The target is a CMP/dCMP-type deaminase domain-containing protein from Endozoicomonas, possibly a single domain of it.

Target sequence: MQEYEEMMGELIELGINANPVAPFSCCILDPCGQILVTAAYARHISPLFSAEGLALHALVQNYHVRRDQELILLTNAEPECAAMSTILWCKMHDINIAKIVFGASRSQLRELWGCTFGFESREILERADTDSEFRPEMIGPILADDCLEAFEDAKALLDQGDRPVLSMDLDDFWLPGDWMLELED

Starting minibinder sequence: MITLKQITKIVKEAKKEVRKEVKKSSSSSLYAVSVVVKDDDGEAIAKVYVYAGGLVIVVVFKKNKKKK

Predicted starting complex, target first:
């Protein structure tokens, strides 16, 4: 718990430094708490580039992960429906995200940004649980108010029209995937 | 072992380089800075990618070794 708070604080800083107008960030840890991959949100470039989605993509392209290896997904915002569905889909394919540690809650984020699906990711999680071992453990909110402050500051910057980010053509984009790494037992 | 704090420092420096190159170029859709992080022995322990537009991906390397 204490170690997750320190990491969450640092994850907030990473998000701000990567993209201050959308400071979402995510990392995936091995069972010992070692960072395997980290990513920052870039949905202004592609609708597929949530922080969670990018982290999972980087993980599966660079690591061979066994089903018995319990991974931890740390994110400064409780996953929305697309991210939650992606996590569960990966879990069905032996990418065992056993814990989701999150910062700001969906209720906080919904109040700030709204909700586009008419329901929240918790419904996806509850409907996907065909047995208790499939469902990731939800740990949070952690540093929820600190995470929310970063998102409020980001909204203020966005409302000022501060968009210094170069758009990329999706056809030219290449995600890193040159490594076939193994986790230690 | 690389930390999120170290990653953030690398991202801050790489963003400065990306911003300089974006200002120089009208065609930089694929522009990215990558940094290979090495330990004191020169062994690669992570790679940090920072793209134009603020996309960040980090892959941390783990070394396979015999336990004995």
């Amino acid at each position: 718990m204490q170690e997750y708070e320190e990491m969450m604080g640092e994850l907030i800083e990473l998000g701000i430094n990567a993209n201050p107008v959308a400071p979402f960030s995510c990392c995936i840890l091995d069972p010992c708490g070692q960072i395997l991959v980290t990513a920052a949100y870039a949905r202004h470039i592609s609708p597929l580039f949530s922080a969670e989605g990018l982290a999972l993509h980087a993980l599966v392209q660079n690591y061979h992960v066994r089903r018995d290896q319990e991974l931890i997904l740390l994110t400064n915002a409780e996953p929305e429906c697309a991210a939650m569905s992606t996590i569960l889909w990966c879990k069905m394919h032996d990418i065992n995200i056993a814990k989701i540690v999150f910062g700001a809650s969906r209720s906080q984020l919904r109040e700030l940004w709204g909700c586009t699906f008419g329901f929240e990711s918790r419904e996806i999680l509850e409907r996907a649980d065909t047995d208790s071992e499939f469902r990731p453990e939800m740990i949070g909110p952690i540093l929820a108010d600190d995470c929310l402050e970063a998102f409020e500051d980001a909204k203020a910057l966005l409302d000022q029209g501060d968009r210094p980010v170069l758009s990329m053509d999706l056809d030219d984009f290449w995600l890193p995937g040159d490594w076939m790494l193994e986790l230690e037992d | 072992m690389i930390t999120l704090k170290q990653i953030t420092k690398i991202v801050k420096e790489a963003k400065k380089e990306v911003r300089k190159e974006v200002k120089k170029s009208s065609s930089s859709s694929l522009y990215a800075v990558s940094v290979v992080v090495k330990d004191d022995d020169g062994e690669a322990i992570a790679k940090v990618y920072v793209y134009a537009g603020g996309l960040v991906i980090v892959v941390v390397f783990k070394k396979n070794k015999k336990k004995k």

All structures and binding outcomes described here come from computation rather than measurement.

The first step makes the replacements L30V and V58I. One would expect this variant to bind the target more weakly than the starting design, which remains the working design. Binder loop residue 30 trades contact with target Phe173 for Met168. In the binder's third strand, Ile58 keeps valine's backbone pairing and packing with target Thr38, so the added bulk finds no new partner.

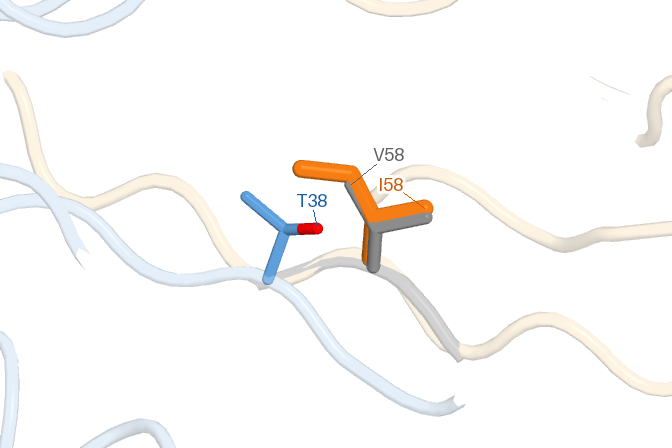
V58I beside target Thr38, with the old side chain gray, the new one orange and target residues blue. These views use one predicted model apiece and draw its polar contacts as dashes; a bond that most other predictions lack is treated as absent in the text.

Consider next L30S, V59I, K62N and K65T. Predicted affinity is raised, and this variant becomes the working design. Binder Ser30 moves from target Phe173 to Met168, while Ile59 still rests on target Asn62. Binder residue 62 gives up its salt bridge to target Asp30, but Thr65 gains target Leu181 and Leu55 gains target Ile45. The added nonpolar contact may outweigh the lost charge pair.

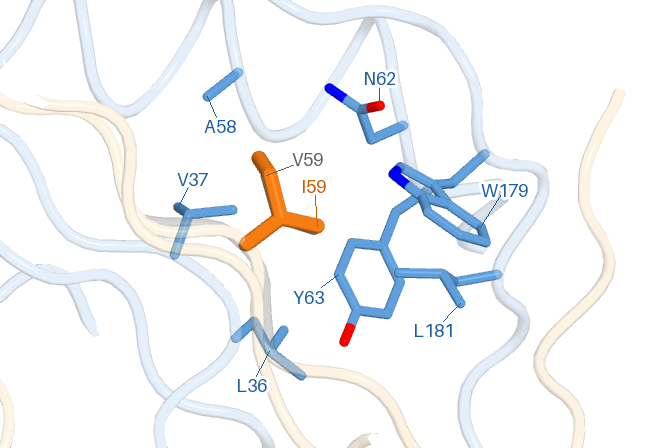
V59I among target Leu36, Val37, Asn62, Tyr63, Trp179 and Leu181.

Under S29G and F61K, modelled binding is better, and both replacements are carried forward. Binder Ser29 only grazed target Ser167, whereas Gly29 forms a backbone hydrogen bond with it, perhaps through glycine's conformational freedom. Binder Lys61 lies against target Trp179 and Leu181 as the phenylalanine did, which lysine's long aliphatic stem allows. Elsewhere, binder Ala44 reaches target Trp179, Lys47 forms a salt bridge with target Asp178, and Asn62 hydrogen-bonds to target Asp30.

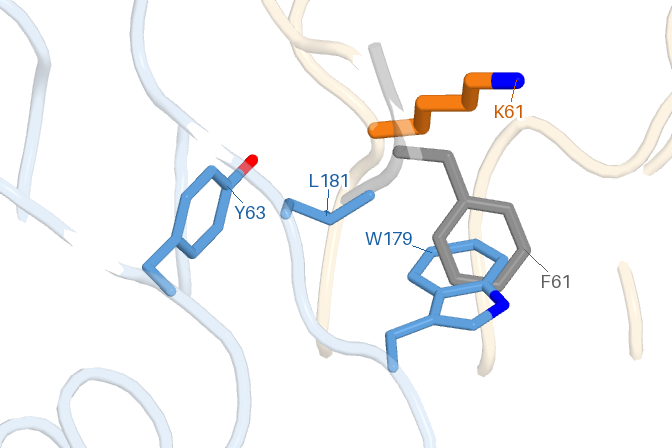
F61K beside target Tyr63, Trp179 and Leu181.

The next step combines T8L, Y51L, K67Y and K68L. One would expect this variant to bind much more weakly than the working design, and it is set aside. On the binder's helix, Leu8 adds target Glu13 to its neighbors, but Lys15 loses hold of target Ala18, suggesting that the helix sits differently. Binder Leu51 retains target Phe173, and Tyr67 extends from target Trp179 to Leu181. Binder Leu68 keeps its backbone pairing but cannot maintain lysine's salt bridge to target Glu182. No single replacement can be blamed.

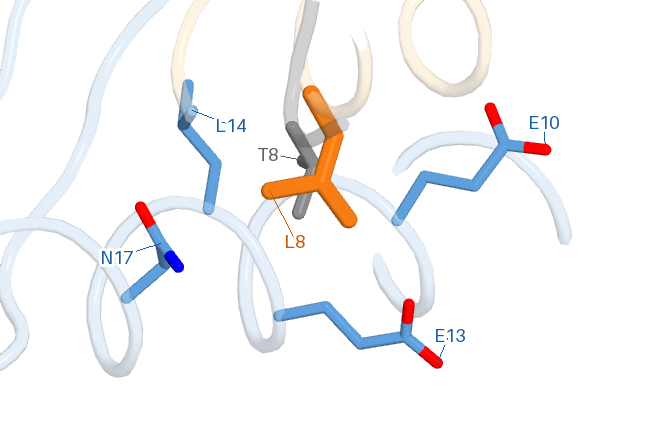
T8L beside target Glu10, Glu13, Leu14 and Asn17.

Consider M1S with K67L. Computed affinity rises, and the pair enters the working design. Binder Ser1 hydrogen-bonds to target Gln34, against which methionine had only packed. In the binder's fourth strand, Leu67 covers target Leu181 as well as Trp179, a good chemical match for that hydrophobic patch. Tyr67 reached the same residues, so these contacts alone do not guarantee a gain. Binder Asn62 and Asn64 also add hydrogen bonds to the target's Ile35 backbone and Asp30, respectively, while Thr65 leaves target Leu181.

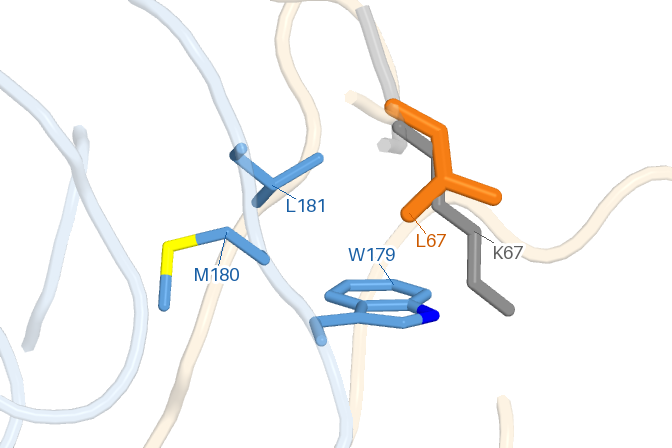
K67L beside target Trp179, Met180 and Leu181.

Under G54S and I59E, predicted binding is far worse, and neither is kept. The variant cannot be placed reliably on the target, so only the former contacts offer clues. Binder Gly54 lay near target Ala18, Ala40 and Tyr41, where a side chain may be hard to fit. Binder Ile59 nestled against target Asn62, Pro176 and Trp179, a largely nonpolar setting in which burying a carboxylate is probably costly.

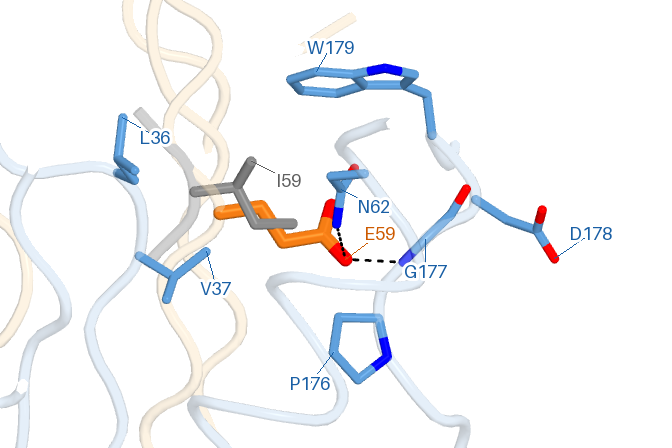
I59E with target Leu36, Val37, Asn62, Pro176, Asp178 and Trp179.

One would expect the variant carrying A44G and V58L to bind much more weakly, so the working design stands. Without the alanine methyl, binder loop residue 44 loses target Trp179. Binder Leu58 still pairs with and packs against target Thr38, although leucine favors strands less than valine does. Both larger residues tried at 58 appear in variants predicted to be weaker, which hints at limited room, but neither is tested alone.

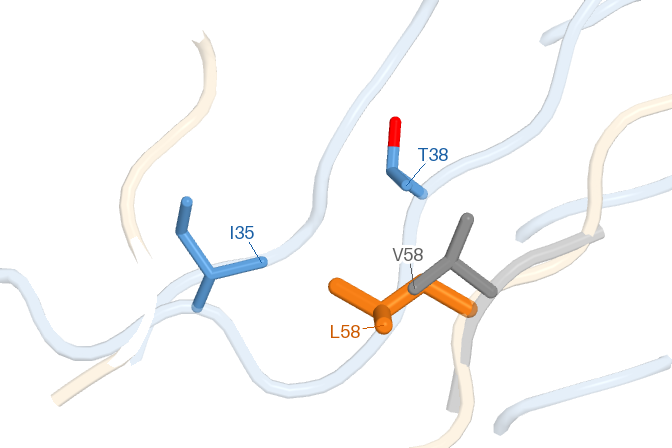
V58L beside target Ile35 and Thr38.

Consider V11K and K47G. Predicted affinity is sharply lowered, no dependable binding arrangement emerges, and the pair is dropped. Binder Val11 packed from the helix onto target Leu14, a hydrophobic contact ill suited to a charge. In the binder's second strand, Lys47 paired with target Asp178 and lay along Trp179, and glycine can do neither. Either change could account for the decline.

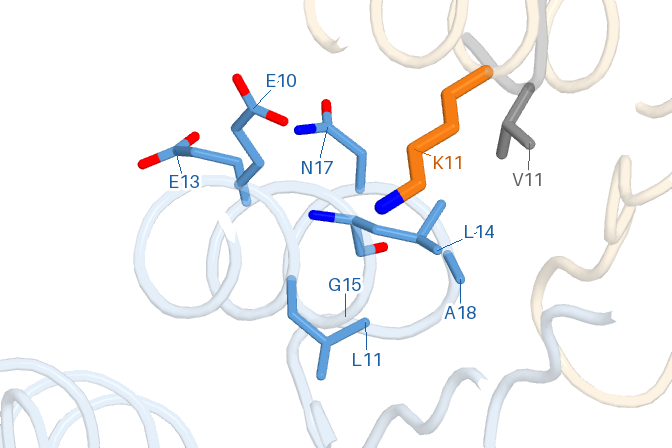
V11K, overlaid on the earlier design's pose, near target Leu11, Leu14, Asn17 and Ala18.

Under S1A, S30V, I45S and L55K, modelled binding is far worse, and the variant is discarded. The binder shifts on the target. Removing the hydroxyls at binder positions 1 and 30 removes hydrogen bonds to target Gln34 and Asp172, and Ser45 loses a marginal contact with target Trp179. Binder Leu55 sat among target Ala42, Ile45, Phe49, Leu54 and Phe173, whereas lysine loses Ile45 and Phe173. Placing a charge in this hydrophobic pocket is a plausible cause, though it is not isolated.

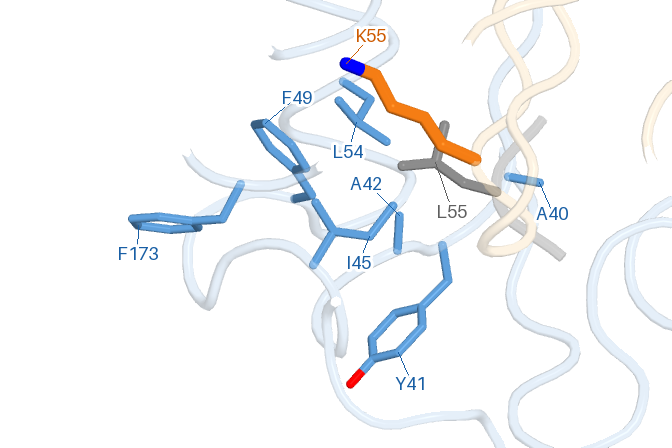
L55K among target Ala42, Ile45, Phe49, Leu54 and Phe173.

The following step pairs K47L with I57V. One would expect weaker binding than for the working design, which is retained. Binder Leu47 preserves the contact with target Trp179 but not the salt bridge to Asp178. The shorter Val57 in the binder's third strand still meets target Pro176 but no longer reaches Phe173. Each replacement thus supplies only part of what the previous side chain did.

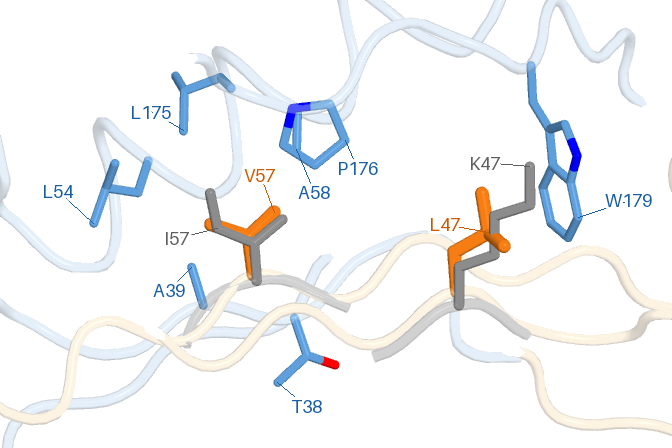
I57V and K47L near target Leu54, Leu175, Pro176 and Trp179.

Consider S30L and K66Y. Computed affinity is lowered, and neither is adopted. Restoring leucine at binder position 30 recovers target Phe173 at the price of the hydrogen bond to Asp172, and binder Tyr51 loses target Met168. Binder Tyr66 keeps lysine's backbone pairing with target Glu182 and its packing on Glu182 and Glu184. It does, however, remove a positive charge that may have complemented those acidic residues.

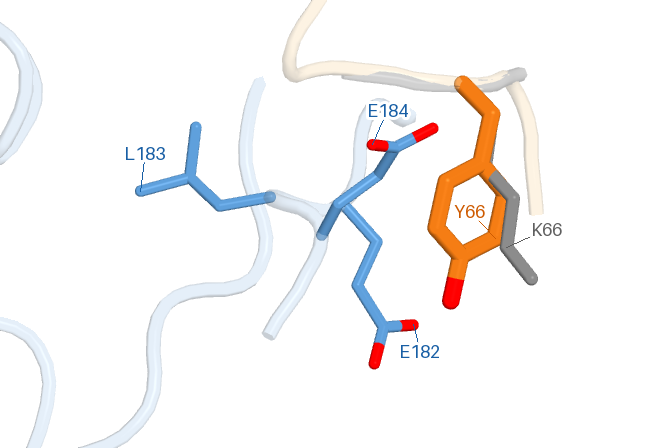
K66Y beside target Glu182, Leu183 and Glu184.

Under G29F and N64Q, predicted binding is worse, leaving the working design unchanged. Binder Phe29 finds target Ile45 and Leu166 where glycine only brushed the Ser167 loop, but neighboring Ser30 loses its hydrogen bond to target Asp172. Binder Gln64 holds the backbone pairing with target Glu184 and loses asparagine's hydrogen bond to target Asp30. The longer amide may be misaligned in this turn, where binder Asn62 and Lys63 also lose contacts.

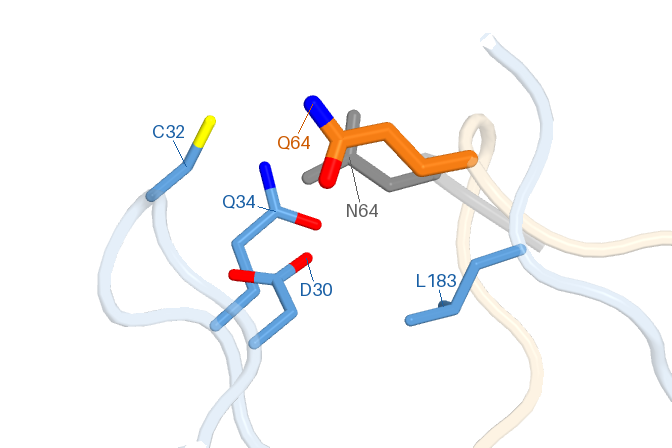
N64Q near target Asp30, Cys32, Gln34 and Leu183.

One would expect the variant with I2Y and Y49R to bind much more weakly, and it is not carried forward. Binder residue 2 only skims target Ile35, whether isoleucine or tyrosine. In the binder's second strand, Tyr49 packed against target Pro176, a favorable meeting of an aromatic ring and a proline, whereas arginine makes no lasting contact. That is the clearest local loss, although binder Lys15 and Ser30 also lose target Ala18 and Asp172, respectively.

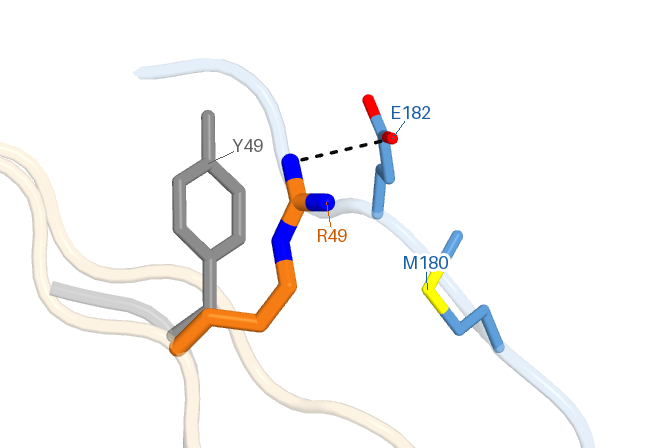
Y49R near target Met180 and Glu182, with the old binder overlaid on the new pose.

Consider K47E and I59T. Modelled affinity falls steeply, and both are rejected. Binder Glu47 has no stable target contact, as might be anticipated when an acid replaces the partner of target Asp178. The smaller, more polar binder Thr59 keeps target Asn62 but loses Pro176 and Trp179. The binder shifts, and its Val56 and Ile57 lose packing on target Ala40 and Pro176. This agrees with earlier steps that removed Lys47 or made position 59 polar.

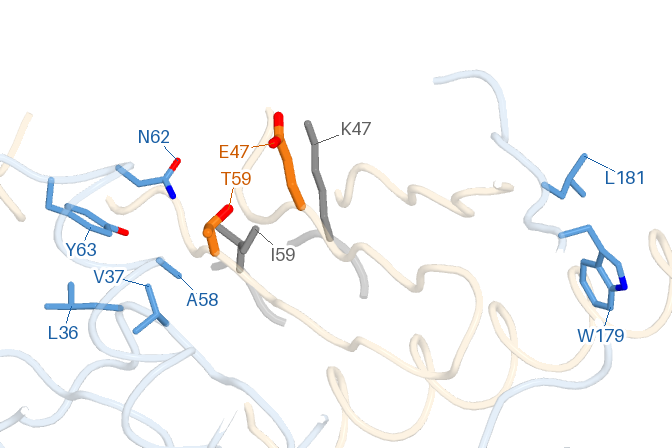
I59T and K47E, with target Leu36, Val37, Asn62, Trp179 and Leu181.

Under I2Y and N64D, predicted binding is far worse, and the working design is again retained. Binder Asp64 keeps the backbone pairing with target Glu184 and hydrogen-bonds to Gln34, but it places a negative charge beside target Asp30, asparagine's former partner. Repulsion is a likely contributor. Binder Tyr2 remains at the edge of target Ile35, yet both variants containing it fare much worse, so it cannot be assumed harmless.

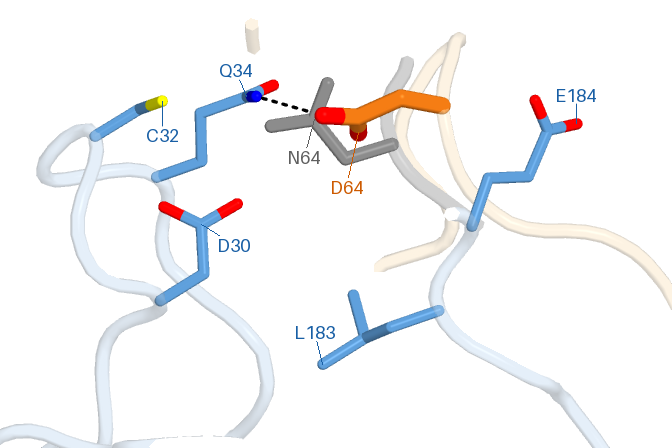
N64D near target Asp30, Cys32, Gln34 and Glu184.

The next replacements are T8V and G53A. One would expect this variant to bind more tightly than the working design, which it replaces. Binder Val8 keeps target Leu14 and trades Asn17 for Glu10. Unlike the leucine tried earlier, it adds hydrophobic character without exceeding threonine's size. Binder Ala53 retains the backbone hydrogen bond to target His44 and adds packing on Ile45 and Met168, suggesting that its methyl fills a small gap. The predicted gain comes even though binder Ser30 loses its hydrogen bond to target Asp172.

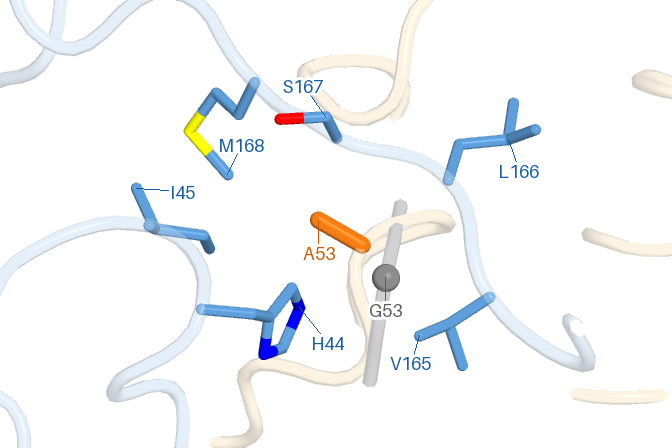
G53A near target His44, Ile45, Leu166, Ser167 and Met168.

This variant is the best overall. It carries M1S, T8V, S29G, L30S, G53A, V59I, F61K, K62N, K65T and K67L, has a confidently modelled interface, and is predicted to bind far better than the starting design.

Final sequence: SITLKQIVKIVKEAKKEVRKEVKKSSSSGSYAVSVVVKDDDGEAIAKVYVYAAGLVIVIVKNKNTKLK

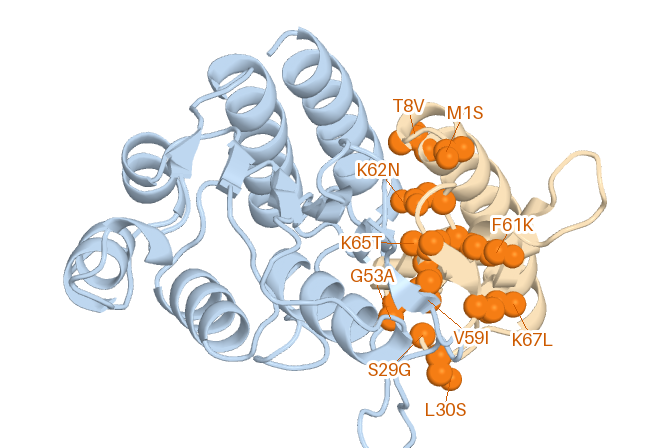
The final complex, with the target pale blue, the binder pale orange and side chains that differ from the start as orange spheres.

The predictions favor a binder that pairs with the target along two strand edges. Binder Val56, Val58 and Val60 make backbone hydrogen bonds to target Ala40, Thr38 and Leu36, while binder residues 64, 66 and 68 pair with target Glu184, Glu182 and Met180. Because replacements always came in groups, the side-chain preferences around this frame are inferences.

Hydrophobic side chains are favored at binder Leu55, Ile57 and Ile59, which together cover target Leu54, Phe173, Pro176 and Trp179. Binder Tyr49 supplies a ring against target Pro176, and Leu67 covers target Trp179 and Leu181. On the binder's helix, Leu4 meets target Leu11 and Ile35, and compact valines at 8 and 11 suit target Leu14. Small residues are favored at binder loop positions 29, 30, 44 and 53. Near the target's acidic groups, the predictions prefer binder Lys47 opposite Asp178 and short, neutral asparagines at binder 62 and 64 opposite Asp30.

They disfavor charges at binder positions 11, 55 and 59, acids at 47 and 64, a smaller side chain at 57 or 59, loss of the ring at 49, and added bulk at 2, 29, 30 or 58.